# Shaping a minibinder against a COG4315 lipoprotein

The starting design is an 80-residue minibinder with three helices, and it has no reliably predicted place to sit on its target. That target is a COG4315 family predicted lipoprotein from Actinomycetes, or possibly one domain of it. All structures and binding outcomes here are computed, with no experiment behind them.

Target sequence: MKVSQTAVGQVLADQTGRTLYAFTKDKDKPAACDADCVAVWPVMAGKAAAGDGVTASLLGEAKESDSLTQVTYKGWPLYYYVGDSVPGDVNGTGIDTAWFPLSPDGSLLKTQP

Starting design: ESEEEREREYMEAMLKTLERFYRTLEERGKLSPEMREEIKEKIRFLREKLRNGGDYREFKKEVIRAIDFMIKEFFRRRKQ

A model of the two together, with the target as the first chain:
């Protein structure tokens, strides 16, 4: 996991530069993003290491099943957006007023690009 | 030149992303016949643009619009 510079500021990204998102409804109930939702917002599975600018103490993991672990940051389960194709894309920002990138401090970036 | 190679790689990645998402929706049985035809036609058009060295900015816009269209129509038809 690393920090990427984007049109909305510094965001968390995976090792290839794909922007990571939080879903605000995950605070309200478990598995708020169902199978149709996950088709649009694939989960960041597995484990992540903190690169430069990423706060390792905020990194975590959530078990989705015996064979699936999702990466978390400051308690937020992390997702990709299907509409992001290249490093630095933030095309998922603000969708449904519920999907936002995370800054390195774990806050959600609600600024429109 | 290196920048032109990078743009071509990105356009290829964008087209693969669009095709993968289309297949995901198709496998879930969530596409109307009209949407399938429209999306197939868009993919064909973009594949031709990639082959002919189309403009990167225009290509990116078309991919983003196609994905946004699939998402909006997919959920609108299920929720209405």
């Amino acid at each position: 996991m690393k920090v990427s510079q984007t049109a909305v500021g510094q965001v968390l990204a995976d090792q290839t530069g794909r922007t990571l998102y939080a879903f605000t409804k995950d605070k309200d109930k478990p598995a708020a993003c169902d199978a149709d939702c996950v088709a649009v917002w694939p989960v960041m599975a597995g484990k992540a290491a903190a690169g430069d600018g990423v706060t390792a103490s905020l990194l975590g993991e959530a078990k989705e099943s015996d064979s699936l672990t999702q990466v978390t940051y400051k308690g937020w389960p992390l997702y990709y957006y299907v509409g992001d194709s290249v490093p630095g894309d933030v095309n998922g920002t603000g969708i449904d007023t519920a999907w936002f990138p995370l800054s390195p401090d774990g806050s959600l970036l609600k600024t429109q690009p | 030149e290196s920048e032109e190679e990078r743009e071509r790689e990105y356009m290829e990645a964008m087209l693969k992303t669009l095709e993968r998402f289309y297949r995901t929706l198709e496998e879930r049985g969530k596409l109307s016949p009209e949407m399938r035809e429209e999306i197939k036609e868009k993919i064909r058009f973009l594949r031709e643009k990639l082959r002919n060295g189309g403009d990167y900015r225009e290509f990116k816009k078309e991919v983003i619009r196609a994905i946004d269209f699939m998402i909006k129509e997919f959920f609108r038809r299920r929720k209405q």

Every substitution is in the binder. Each variant is built from and compared with the parent sequence, meaning the best design so far.

## The binder's ends and the target's Asp36

We begin with Glu3→Leu in helix 1, where the unsettled pose leaves the glutamate with no assignable contacts. How, does this variant fare against the parent sequence?

Prediction: It fares about equally. The binder still finds no definite position, and Glu3 stays.

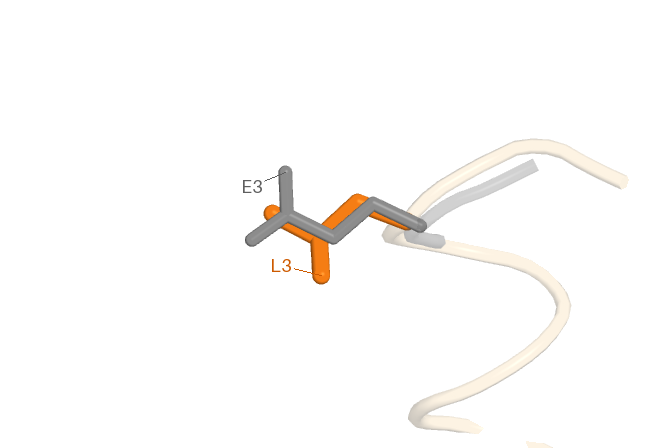
Glu3→Leu, with the old binder laid onto the new pose, shows the old side chain in gray and the new in orange, while target residues, blue in close-ups, are too distant to appear. Dashes in these pictures mark polar contacts in a single prediction; the description keeps to bonds found in a majority of the models.

Phe74→Met changes a helix 3 residue that likewise has no established partner. Does it confer improved recognition of the target?

Prediction: Yes, recognition improves. A defined pose emerges, with Met74 resting against the target's Asp36. A flexible, unbranched chain may fit here more easily than a rigid ring. Met74 is carried forward.

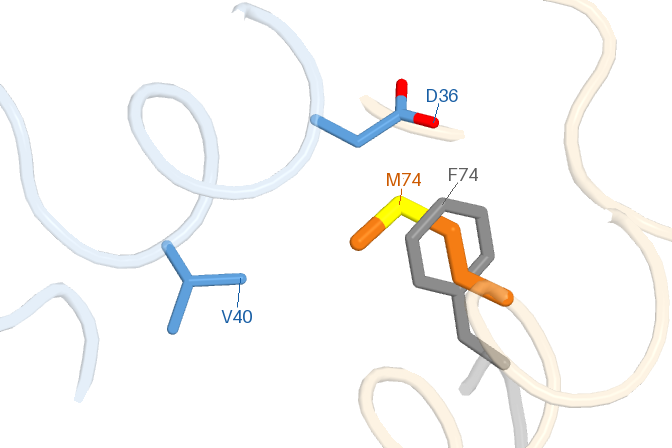
Phe74→Met, with target residues Asp36 and Val40.

Arg78→Lys replaces a helix 3 arginine that forms salt bridges with the target's Asp34 and Asp36 and lies against the latter. In what direction, if any, would it move binding?

Prediction: Downward. The pose becomes uncertain again, although the charge is conserved. Arginine's broad guanidinium group probably spans two carboxylates better than lysine's single amine. Arg78 stays.

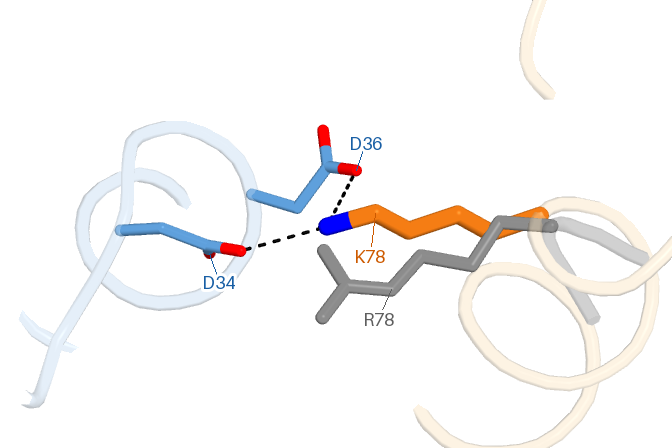
Arg78→Lys, with target residues Asp34 and Asp36.

## The target's Ser85 loop and Asp36 helix

Ala13→Arg comes together with Ile39→Thr. In helix 1, Ala13 only grazes the target's Ser85 and Val86, while Ile39 in helix 2 has no lasting target contact. Would the pair disrupt binding?

Prediction: No, it enhances binding. Arg13 settles against the target's Val86, and Thr39 still has no regular partner. Arginine's long hydrocarbon stem may cover the valine better than a methyl group can, but this variant cannot separate the two substitutions. Both are carried forward.

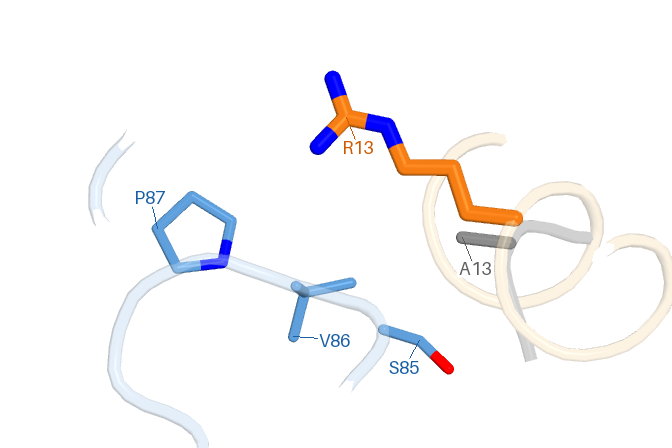
Ala13→Arg, with target residues Ser85, Val86 and Pro87.

Phe75→Met removes a helix 3 ring that leans on the target's Asp36. Does this variant bind less well than the parent sequence?

Prediction: Yes, less well. Met75 makes no persistent contact with the target, which suggests that the ring supplies a useful, firm surface. The exchange that helps at position 74 thus hurts one residue along, and Phe75 stays.

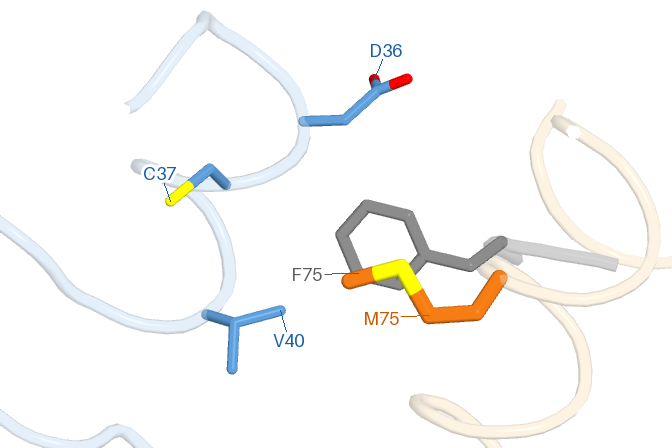
Phe75→Met, with target residues Asp36, Cys37 and Val40.

Thr17→Asn alters a helix 1 residue that hydrogen-bonds to the target's Ser85. Does binding survive intact?

Prediction: Yes, and it improves. Asn17 keeps that bond, fits closely against the serine and adds a hydrogen bond to the backbone of the target's Val82. Elsewhere, binder Met14 meets target Val86, and binder Arg28 meets target Ala35. The amide probably reaches a backbone group that threonine's hydroxyl cannot. Asn17 joins the parent sequence.

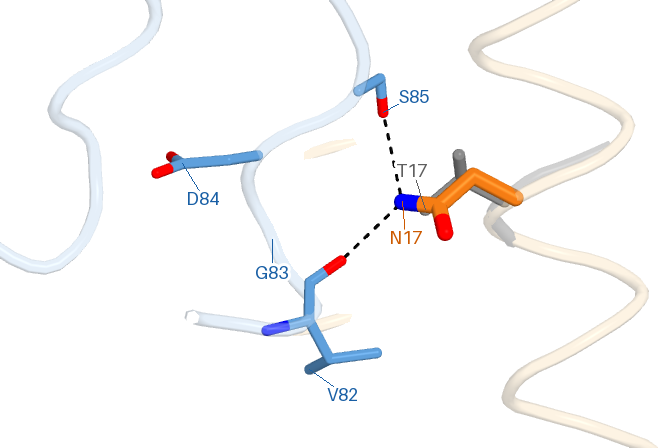
Thr17→Asn, with target residues Val82, Gly83, Asp84 and Ser85.

Now take Asn17→Glu with Ile64→Phe. Asn17 bonds to the target's Val82 and Ser85, and Ile64 in helix 3 sits against the target's Asn91. How does this variant compare with the parent sequence?

Prediction: It fares worse. Glu17 gives up both hydrogen bonds and merely brushes the target's Arg18. Phe64 still touches target Asn91, while binder Met14 loses target Val86. Glutamate is longer than asparagine and lacks its hydrogen-bond donor, a plausible cause, though Phe64 may contribute. Neither substitution is kept.

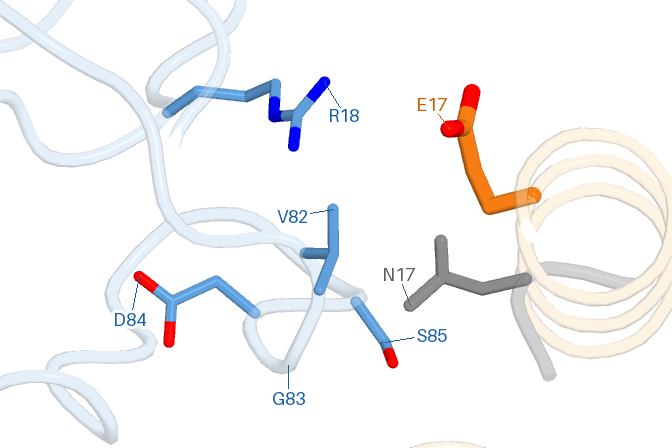
Asn17→Glu, with target residues Arg18, Val82, Gly83, Asp84 and Ser85.

Ile67→Leu moves the branch point of a helix 3 side chain lying over the target's Gly83. Does it improve recognition?

Prediction: No, recognition worsens greatly. Leu67 still meets the glycine, but binder Ile71 loses its contact with target Tyr81. Glycine leaves the target's backbone exposed, so the exact shape pressed against it may govern how the neighbouring helical turn sits. The parent sequence is unchanged.

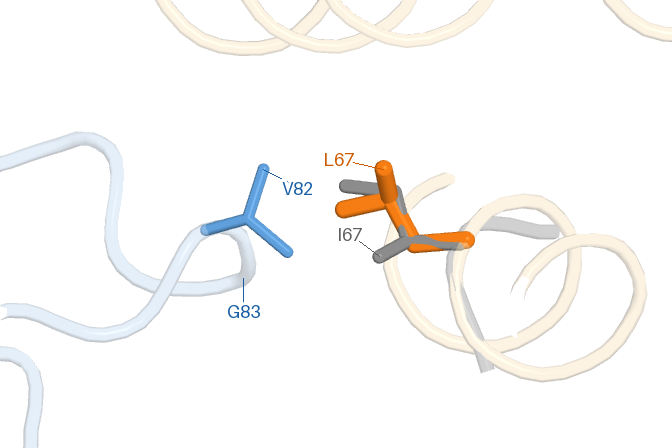
Ile67→Leu, with target residues Val82 and Gly83.

Asn17→Val puts a small hydrophobic group in place of the amide bonded to the target's Val82 backbone and Ser85. Which way, if any, would binding move?

Prediction: Steeply downward. Val17 remains against the serine but forms neither hydrogen bond, and binder Arg28 parts from target Ala35. Filling the space appears insufficient where the loop offers polar groups that need partners. Asn17 stays.

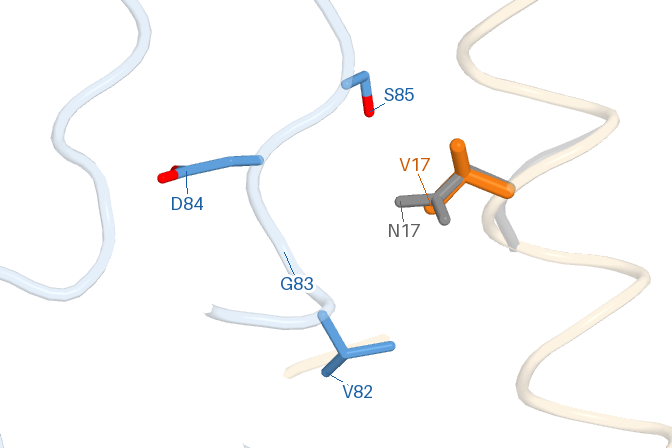
Asn17→Val, with target residues Val82, Gly83, Asp84 and Ser85.

Arg13→Phe introduces an aromatic ring where arginine lies along the target's Val86. Would it disrupt binding?

Prediction: Yes, binding is severely disrupted. Phe13 makes only glancing contact with the target's Ser85 and Val86. A rigid ring may be unable to settle on the valine as an aliphatic chain can, though that hardly explains so large a loss. Arg13 stays.

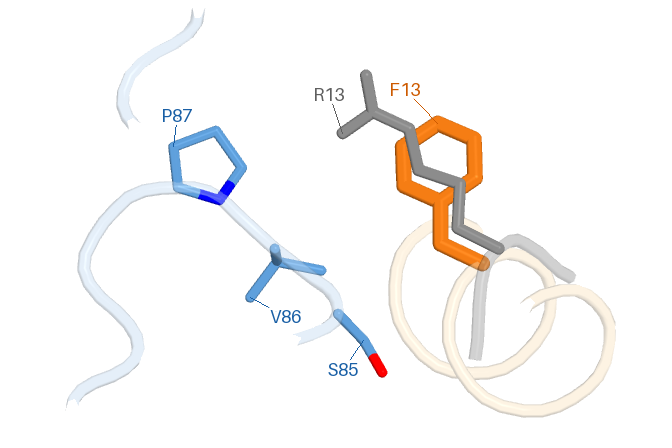
Arg13→Phe, with target residues Ser85, Val86 and Pro87.

## The target's acidic patch

Consider Arg28→Lys with Arg78→Pro. Arg28, in helix 1, touches the target's Ala35 and forms a salt bridge with its Asp36, while Arg78 pairs with its Asp34 and Asp36. Does this variant bind less well than the parent sequence?

Prediction: Yes, far less well. Lys28 rests on target Ala39 with no salt bridge, Pro78 has no stable contact, and binder Met74 comes away from target Asp36. Lost charge pairing is a likely cause, and proline may also distort the end of helix 3, but the effects cannot be separated. Both arginines stay.

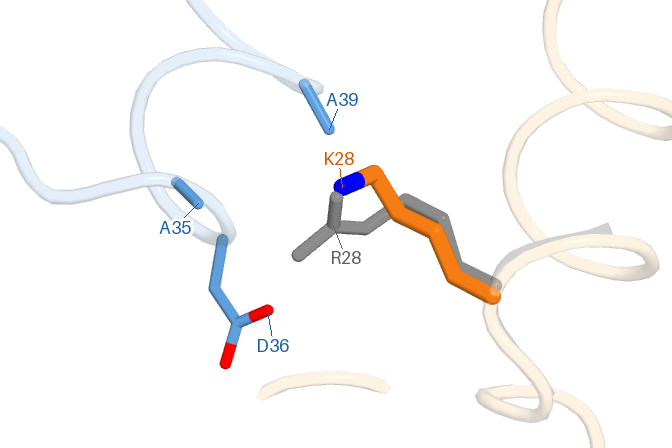
Arg28→Lys, with target residues Ala35, Asp36 and Ala39.

Lys30→Ile falls in the loop after helix 1, where the lysine forms a salt bridge with the target's Asp36. Does binding come through intact?

Prediction: No, it weakens sharply. Ile30 finds no lasting partner, and binder Arg28 loses target Ala35. A hydrocarbon side chain cannot pair with a carboxylate, so the missing salt bridge probably explains much of the decline. Lys30 stays.

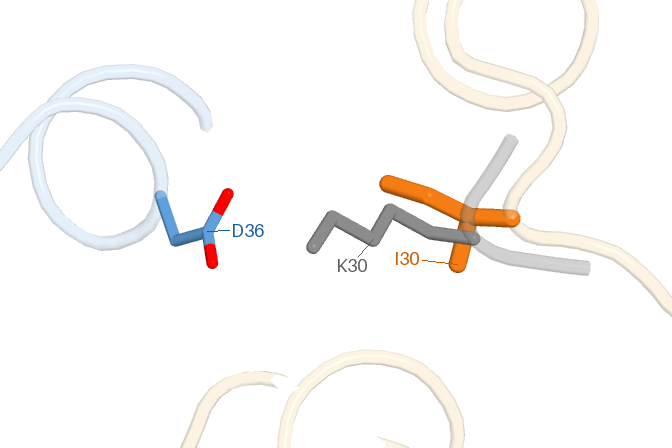
Lys30→Ile, with target residue Asp36.

## The target's loop from Val82 to Val86

Ile67→Phe places a ring where isoleucine covers the target's Gly83. How, briefly, does this variant fare against the parent sequence?

Prediction: It fares better. Phe67 lies across both Val82 and Gly83 of the target, although binder Met14 and Arg28 lose their respective contacts with target Val86 and Ala35. A flat ring plausibly suits the exposed backbone at the glycine while also reaching the valine. Phe67 is carried forward.

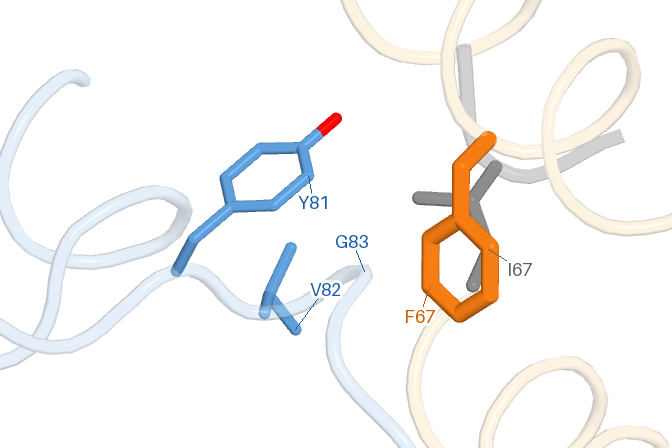
Ile67→Phe, with target residues Tyr81, Val82 and Gly83.

Arg13→Leu makes the side chain on the target's Val86 shorter and uncharged. Does it confer improved recognition?

Prediction: No; recognition is essentially unaffected. Leu13 keeps the contact with the valine, suggesting that aliphatic contact matters more here than positive charge. The parent sequence retains Arg13.

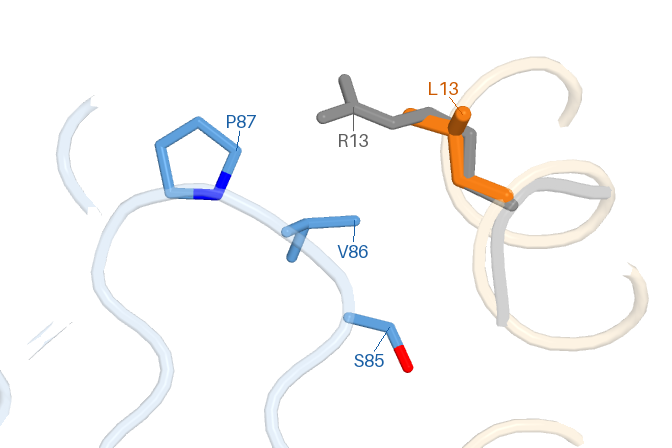
Arg13→Leu, with target residues Ser85, Val86 and Pro87.

## The target's surface around Asp36, Val40 and Tyr81

Met74→Leu and Phe75→Lys change neighbours in helix 3. In this parent sequence, Met74 only skims the target's Asp36 and Val40, while Phe75 presses on that aspartate. In what direction, if any, would the pair move binding?

Prediction: Downward. Leu74 has the same faint contacts, and Lys75 leaves target Asp36 for a salt bridge with target Asp96. The new ion pair may not repay the loss of the ring, in keeping with Phe75→Met, though leucine could share responsibility. Neither is kept.

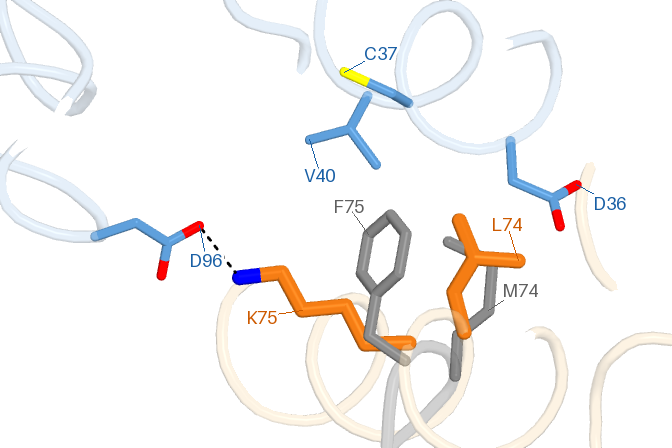
Phe75→Lys and Met74→Leu, with target residues Asp36, Cys37, Val40 and Asp96.

Lys30→Arg exchanges one positive residue for another at the binder loop's salt bridge to target Asp36. Would it disrupt binding?

Prediction: Yes, binding suffers. Arg30 forms the same salt bridge, so the contacts do not explain the result. Perhaps the bulkier group fits less comfortably at an aspartate that several binder residues share. Lys30 stays.

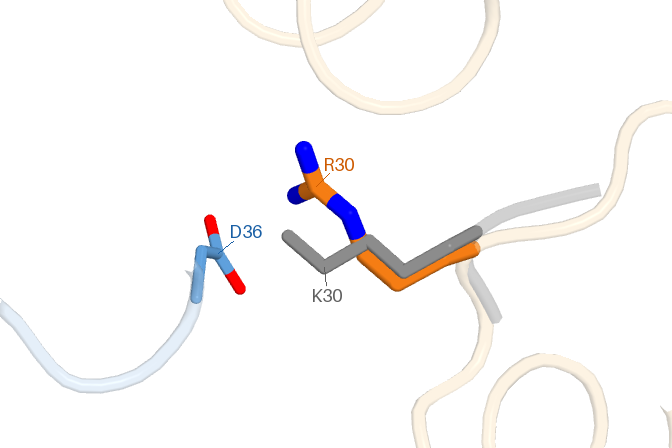
Lys30→Arg, with target residue Asp36.

Phe67→Tyr adds a hydroxyl to the ring lying on the target's Val82 and Gly83. Does this variant bind less well than the parent sequence?

Prediction: Yes, less well. Tyr67 keeps both contacts, but binder Asn17 no longer nestles against target Ser85. The hydroxyl may crowd that neighbouring interaction or be costly to shield from water. Phe67 stays.

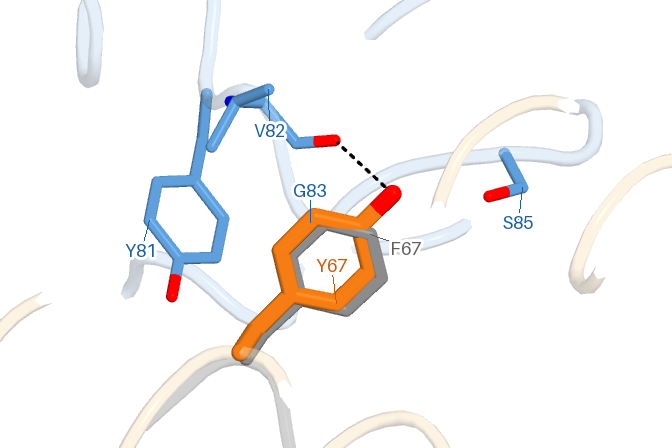
Phe67→Tyr, with target residues Tyr81, Val82, Gly83 and Ser85.

Ile71→Leu swaps isomers in helix 3, where isoleucine sits against the target's Val40 and Tyr81. Does binding survive intact?

Prediction: No, it weakens greatly. Leu71 touches the same residues, leaving the loss unexplained by contacts alone. Isoleucine's branch next to the backbone may match this hydrophobic surface more closely. Ile71 stays.

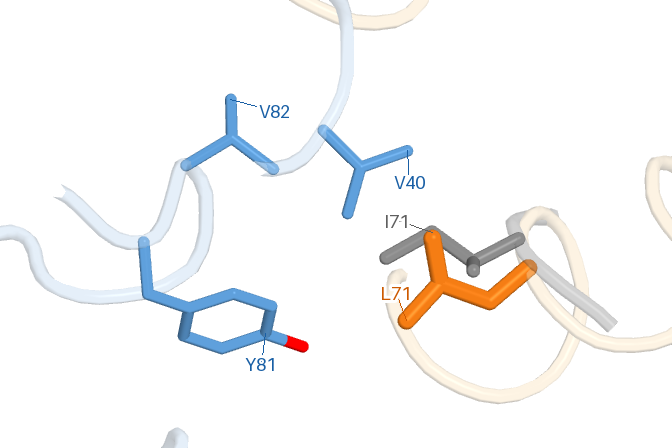
Ile71→Leu, with target residues Val40, Tyr81 and Val82.

## The whole interface

The best design carries Ala13→Arg, Thr17→Asn, Ile39→Thr, Ile67→Phe and Phe74→Met. It is predicted to bind far better than the starting design, and its modelled interface is well defined.

Final design: ESEEEREREYMERMLKNLERFYRTLEERGKLSPEMREETKEKIRFLREKLRNGGDYREFKKEVIRAFDFMIKEMFRRRKQ

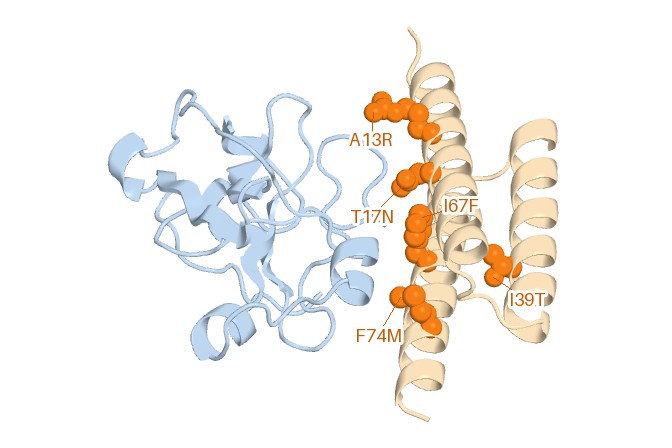
The final complex shows the target in pale blue and the binder in pale orange, with side chains that differ from the start as orange spheres.

What does this target want from a binder? At its acidic patch, the predictions favor particular positive side chains: binder Arg78 pairs with target Asp34 and Asp36, and binder Lys30 with Asp36. Beside them, the binder does best with a ring at position 75 and prefers methionine to phenylalanine at 74.

Along the target's Tyr81 to Val86 loop, the predictions favor an asparagine amide at binder position 17 for hydrogen bonding, and arginine or leucine at 13 to cover target Val86. They also favor phenylalanine at binder position 67, over target Val82 and Gly83, and isoleucine at 71, against target Val40 and Tyr81.

Other modelled contacts surround these, though no variant tests them individually. The binder's Tyr10, Met14, Phe21, Arg28 and Ile64 meet the target's Val86, Ser85, Val82, Ala39 and Asn91, respectively, and binder Lys60 forms a salt bridge with target Asp89.

The predictions argue against valine at binder position 17, isoleucine at 30 and phenylalanine at 13. They also disfavor several seemingly conservative choices: leucine at 67 or 71, tyrosine at 67, arginine at 30 and lysine at 78. At these positions, predicted binding appears to depend on a side chain's exact shape as well as its charge or hydrophobicity.